# Side-chain replacements in a minibinder against ribosomal protein bL17

The target was large ribosomal subunit protein bL17 from Pelobacter propionicus.

Target sequence: MRHLKSGRRLGRKTSHREAMFRNMVTSLFAHEKITTTDAKAKEIRSVAEKMITLGKRGDLHSTRIAAAFIREKSVVTKLFSTIAPRYKERAGGYTRIIKVGSRNGDAAPMSIIELVEEEFTPKASRA

Starting binder sequence: MENYDEILKDKELKVTFYIRKRDDIYNIVVTDEEGNYVAEATLDTKEGGIIGLGYDGPYPDVYIHVKSKSLEEFLKIFRKEVKRMLKELQ

All structures and binding outcomes here were predicted by computation, and none was measured.

## Mutant 1: Arg22→Lys, Gly54→Ala and Arg84→Met

Should Arg22→Lys, Gly54→Ala and Arg84→Met be adopted, the prediction was that the target would be held far more tightly. Binder positions 22 (strand) and 54 (loop) made no lasting target contact before or after. In the binder's helix, Arg84 had rested against target Asn23 and Thr26, hydrogen-bonded to Ser27 and formed a salt bridge with Glu72. Met84 gave up those polar links, still met target Asn23 and Thr26, reached Arg71 and made a backbone hydrogen bond to Asn23.

An uncharged, flexible side chain may fit better beside target Arg71, although this replacement was not tested alone. All three were carried forward as the running best.

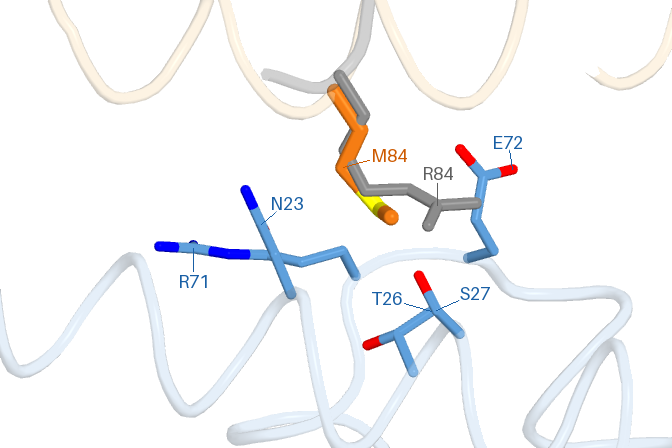
Arg84→Met, with the old side chain gray, the new one orange, and target Asn23, Thr26, Ser27, Arg71 and Glu72 blue. Each close-up shows one of several predicted models, with close polar atoms joined by dashes; some don't hold up in repeat predictions, and the text doesn't count them.

## Mutant 2: Glu72→Lys

Following Glu72→Lys in the binder's helix, predicted binding was reduced. Neither side chain engaged the target steadily. Elsewhere, binder Tyr59 and Pro60 lost contacts with the target loop around Arg103, while others appeared near the target's N-terminus. The effect was presumably indirect, and the binder kept Glu72.

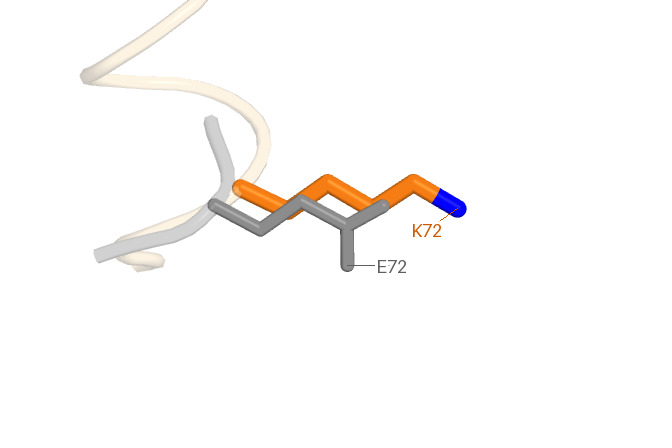
Binder Glu72→Lys, with no target residue near enough to draw.

## Mutant 3: Phe17→Tyr

With Phe17→Tyr, the modelled binder appeared to bind about as tightly. This strand position had no stable target contact with or without the added hydroxyl, and Phe17 stayed.

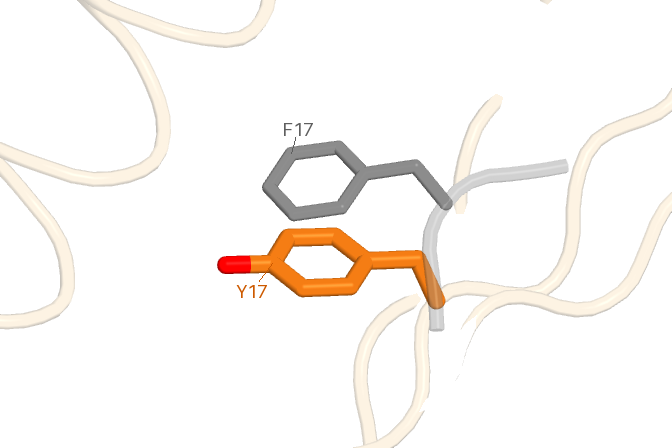
Phe17→Tyr, with no target residue within drawing range.

## Mutant 4: Tyr59→Asn

The binder carrying Tyr59→Asn roughly matched the running best in predicted binding. The loop tyrosine had lain against target Arg103, Gly105 and Asp106, hydrogen-bonding to the last. Asparagine only grazed Arg103. New contacts with target His3 and Lys5 may have compensated, but the replacement was not kept.

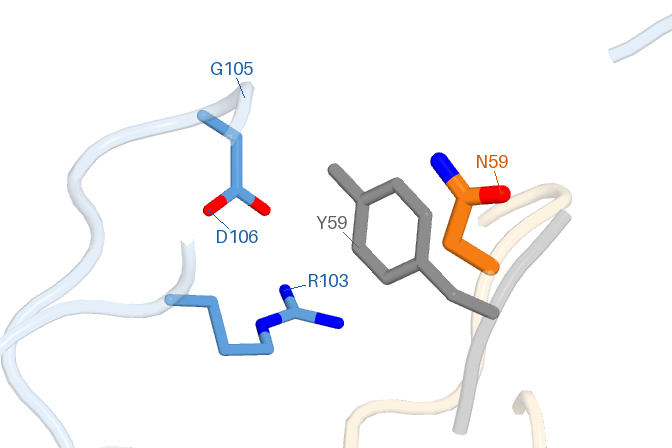
Tyr59→Asn beside target Arg103, Gly105 and Asp106.

## Mutant 5: Tyr59→Glu

When Tyr59→Glu was put into the binder, predicted affinity held. Glutamate retained none of the tyrosine's contacts, and binder Pro60 lost its backbone hydrogen bond to target Arg103, while contacts formed elsewhere with target Arg2 and Arg8. The ring again seemed dispensable, though the running best did not change.

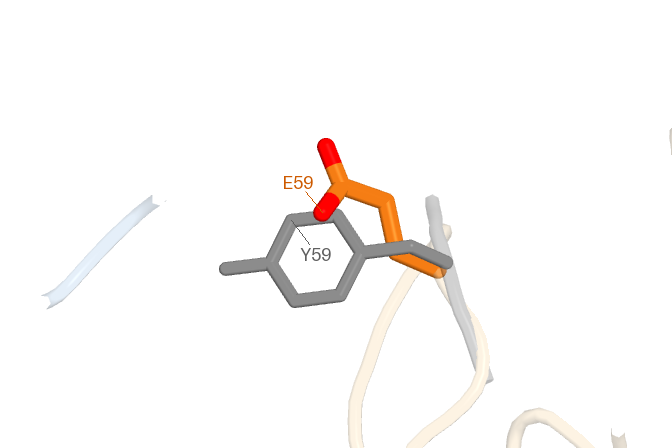
Tyr59→Glu, with the old binder laid onto the new pose and no target residue close enough to draw.

## Mutant 6: Tyr59→Ser

Were Tyr59→Ser adopted, the target was expected to be held slightly more tightly. Serine made no persistent target contact, and the bond from binder Pro60 to target Arg103 disappeared. Glutamate had shed the same interactions without benefit, so the contacts did not explain this small gain. Ser59 joined the running best.

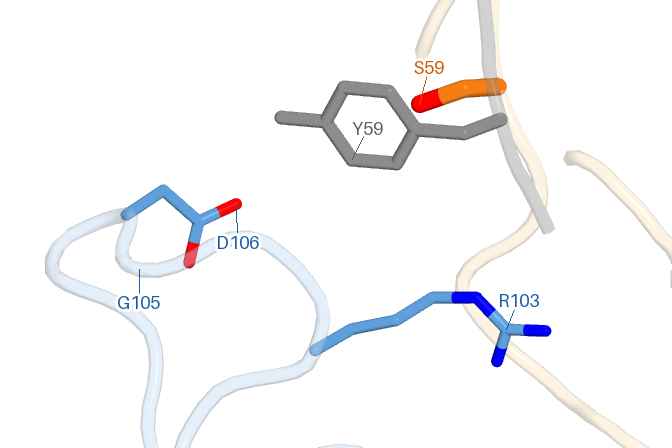
Tyr59→Ser near target Arg103, Gly105 and Asp106.

## Mutant 7: Asp61→Glu

Following Asp61→Glu, computed binding was essentially unaltered. This strand residue kept its backbone hydrogen bond to target Thr36, but its salt bridge with Lys40 became simple packing. Binder Val66 also left target His31. The backbone bond may have mattered more than the exact reach of the acid. Asp61 was retained.

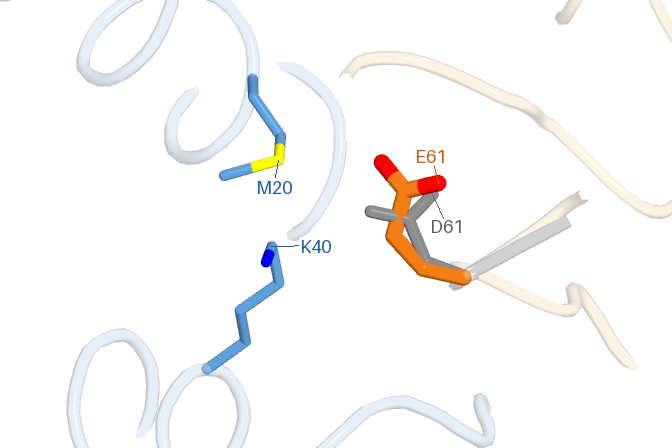
Asp61→Glu with target Met20 and Lys40.

## Mutant 8: Ile64→Tyr, Ile77→Leu and Met84→Asn

With Ile64→Tyr, Ile77→Leu and Met84→Asn, the binder was predicted to bind far less tightly, and it could not be placed reliably on the target. In the running best, strand residue Ile64 sat against target Ser27, His31 and Ile34. From the binder's helix, Ile77 met target His31, and Met84 met Asn23, Thr26 and Arg71.

A bulky ring at 64, altered branching at 77 or a short amide at 84 could each have disturbed this packing. Their effects could not be separated, and all were discarded.

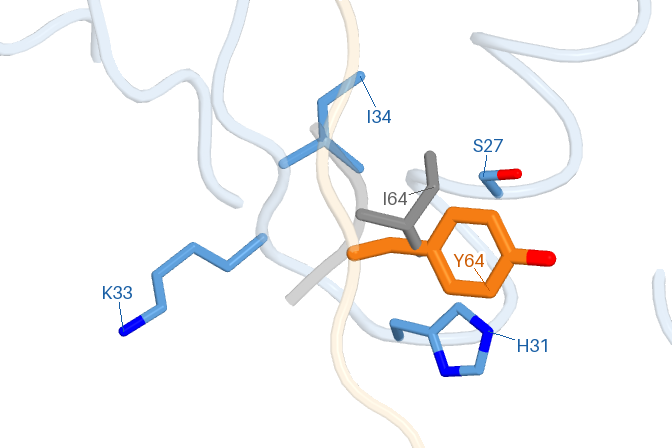
Ile64→Tyr among target Ser27, His31, Lys33 and Ile34.

## Mutant 9: Met85→Ala

The binder carrying Met85→Ala was about level with the running best in modelled binding. Both residues merely brushed target Asn23 from the helix. Binder Tyr55 and Asp56 gained bonds to target Arg12, while Val66 and Ile77 lost touch with target His31, possibly an even exchange. Met85 remained.

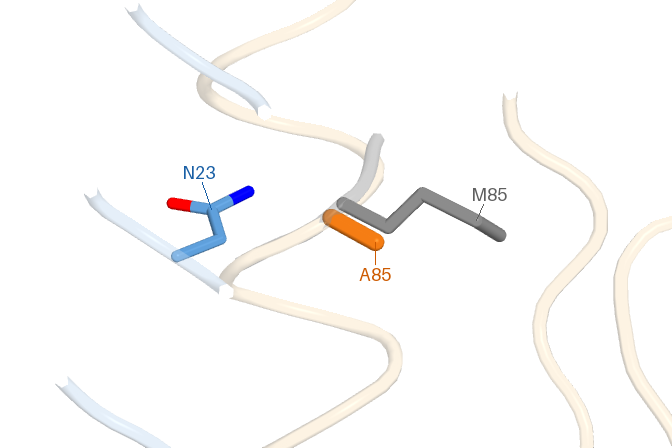
Met85→Ala next to target Asn23.

## Mutant 10: Ile77→Leu, Glu81→Leu and Glu88→Trp

When Ile77→Leu, Glu81→Leu and Glu88→Trp went into the binder's helix, predicted affinity fell sharply, and no trustworthy pose emerged. Previously, Ile77 had touched target His31, Glu81 had hydrogen-bonded to target Ser27, and Glu88 had met target Ala19 and Arg71.

Leucine's side chain cannot make that hydrogen bond, and tryptophan may have been too large. Ile77→Leu was shared with mutant 8 but never isolated, so no single cause could be assigned. None was kept.

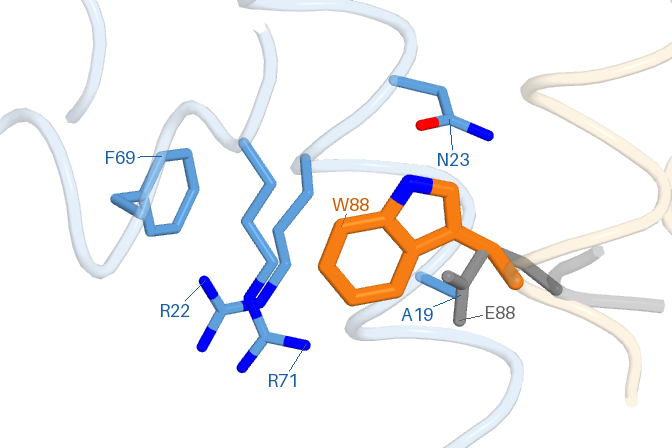
Glu88→Trp with target Ala19, Arg22, Asn23, Phe69 and Arg71.

## Mutant 11: Glu88→Ala

Should Glu88→Ala be adopted, the model indicated, the target would be held more tightly. Alanine preserved the contact with target Ala19 but gave up both the packing and the salt bridge with Arg71. A small, helix-favoring, nonpolar residue probably suited the surface at Ala19 better than a carboxylate, which is costly to strip of water. Ala88 entered the running best.

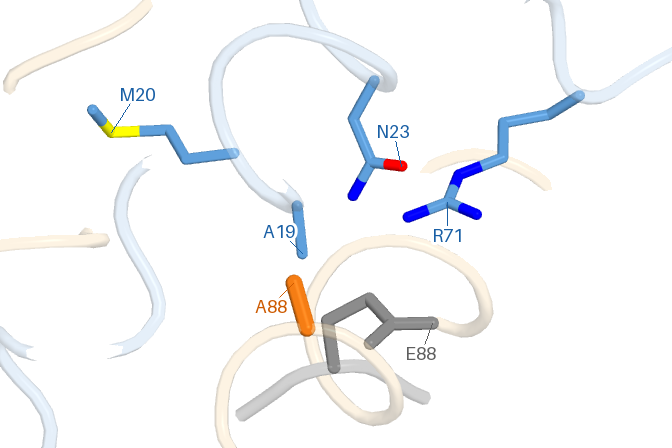
Glu88→Ala with target Ala19, Met20, Asn23 and Arg71.

## Mutant 12: Tyr63→Asn

Following Tyr63→Asn, predicted binding was about the same. The strand tyrosine's contact with target Met110 and hydrogen bond to Arg103 were lost. Asparagine kept the backbone pairing and packing with target Thr35 and added a hydrogen bond to that residue's backbone. This suggested that strand pairing mattered more here than the ring. Tyr63 stayed.

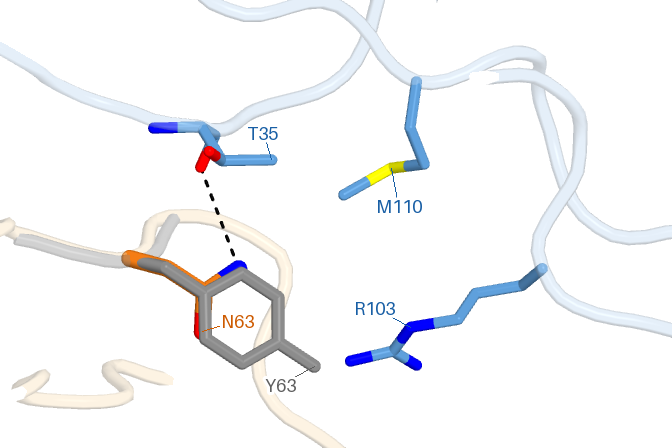
Tyr63→Asn beside target Thr35, Arg103 and Met110.

## Mutant 13: Asn36→Asp

With Asn36→Asp, the binder appeared in the prediction to bind just as tightly. This loop position, previously without regular contact, now lay against target Lys5, and binder Tyr37 and Glu40 reached target Arg2. Binder Lys80 stopped packing against target Glu72. The added N-terminal contacts brought no net benefit, and Asn36 was retained.

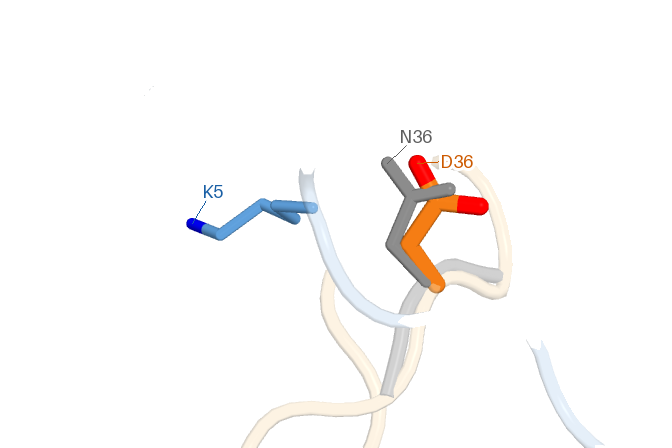
Asn36→Asp near target Lys5, with the old binder laid onto the new pose.

## Mutant 14: Ala88→Asn

The binder carrying Ala88→Asn fell far short of the running best in predicted binding. Asparagine still touched target Ala19 and even added a hydrogen bond to the backbone of Met20. However, packing was lost between binder Tyr63 and target Thr35, and between binder Lys80 and target Glu72. As with glutamate, a larger polar group seemed a poor fit at this helix position. Ala88 stayed.

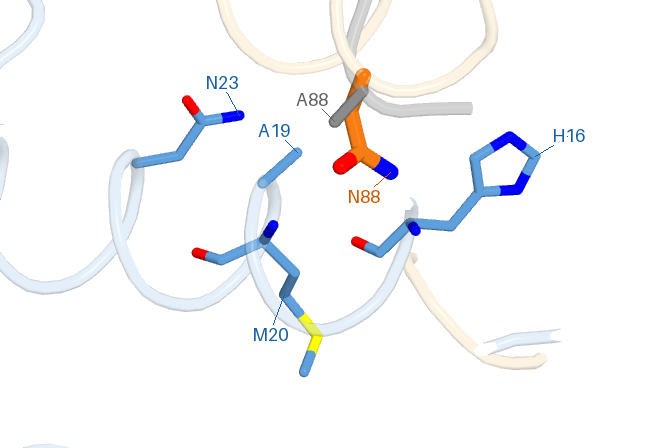
Ala88→Asn among target His16, Ala19, Met20 and Asn23.

## Mutant 15: Tyr55→Trp

When Tyr55→Trp was introduced, computed affinity held steady. The loop tyrosine had covered target Met20 and hydrogen-bonded to Asn23, whereas tryptophan leaned on both without the bond. Binder Leu89 reached target His16 as Ala88 left target Ala19. Either ring apparently served against the nonpolar Met20, and Tyr55 remained.

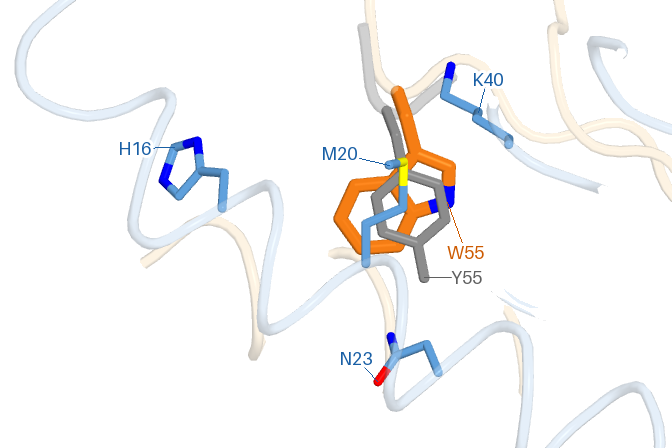
Tyr55→Trp with target His16, Met20, Asn23 and Lys40.

## Mutant 16: Tyr55→Pro, Ser59→Glu and Ser68→Glu

Were the loop replacements Tyr55→Pro, Ser59→Glu and Ser68→Glu adopted, the target was predicted to be held about equally tightly. Pro55 stayed against target Met20, lost the hydrogen bond to Asn23 and gained backbone pairing with Leu10 and Gly11. Glu59 added a salt bridge with target Arg103 and a backbone hydrogen bond to Ser6, while binder position 68 remained unengaged. The new bonds gave no overall advantage, and the set was not carried forward.

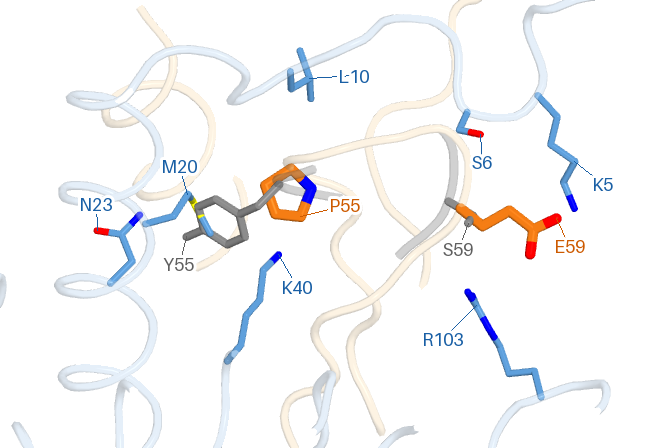
Tyr55→Pro and Ser59→Glu with target Lys5, Ser6, Leu10, Met20, Asn23, Lys40 and Arg103.

## Mutant 17: His65→Leu

Following His65→Leu, predicted binding was greatly reduced. The strand histidine had paired its backbone with target Lys33, nestled against Lys33 and Ile34, and hydrogen-bonded to Thr35. Leucine only skimmed target His31 in a shifted pose, and binder Ile64 and Val66 lost contacts too. Histidine's flat, hydrogen-bonding ring probably helped keep the strands aligned in a way leucine could not. His65 was kept.

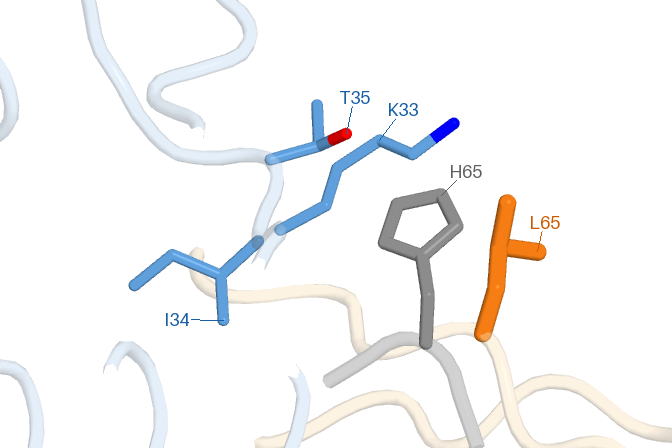
His65→Leu beside target Lys33, Ile34 and Thr35.

## Mutant 18: Ile64→Thr

With Ile64→Thr, the modelled binder appeared to bind about as tightly as before. Threonine still met target His31 and Ile34 but no longer Ser27, and binder Lys80 lost its packing with target Glu72. Like isoleucine, threonine is β-branched and favors strands, which may explain the tolerance. Ile64 remained.

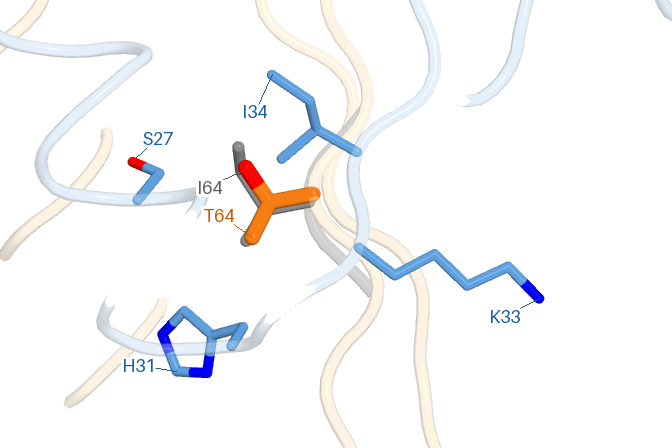
Ile64→Thr among target Ser27, His31, Lys33 and Ile34.

## The final design

The best design was mutant 11, which carried Arg22→Lys, Gly54→Ala, Tyr59→Ser, Arg84→Met and Glu88→Ala. It was predicted to bind far better than the starting binder, with a confidently modelled interface.

Final binder sequence: MENYDEILKDKELKVTFYIRKKDDIYNIVVTDEEGNYVAEATLDTKEGGIIGLAYDGPSPDVYIHVKSKSLEEFLKIFRKEVKMMLKALQ

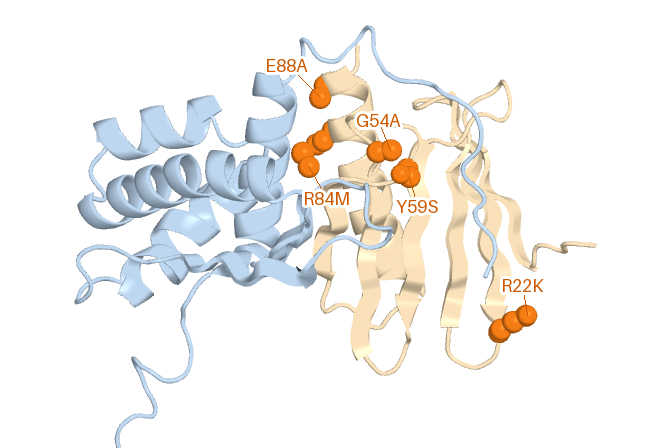
The final complex, with the target pale blue, the binder pale orange and side chains that differ from the start as orange spheres.

## What the target wants from a binder

The predictions favored a binder strand at positions 61–66 running along target residues 33–36, with backbone hydrogen bonds from positions 61, 63 and 65. Histidine was strongly preferred over leucine at 65. Its neighbors were more tolerant: either acid served at 61, tyrosine or asparagine at 63, and isoleucine or threonine at 64.

On the binder's helix, the clearest preference was for small, nonpolar alanine at 88, facing target Ala19. The favored design also set Met84 against target Asn23 and Arg71, Glu81 against target Ser27 and Ile77 against target His31, though none was tested singly. In the binder's loops, tyrosine or tryptophan at 55 covered target Met20, and serine had a slight edge at 59.

The predictions argued against larger polar residues at 88, leucine at 65, and the combinations Tyr64/Leu77/Asn84 and Leu77/Leu81/Trp88. Extra salt bridges, hydrogen bonds or contacts with the target's N-terminal stretch were not in themselves a sign of tighter predicted binding.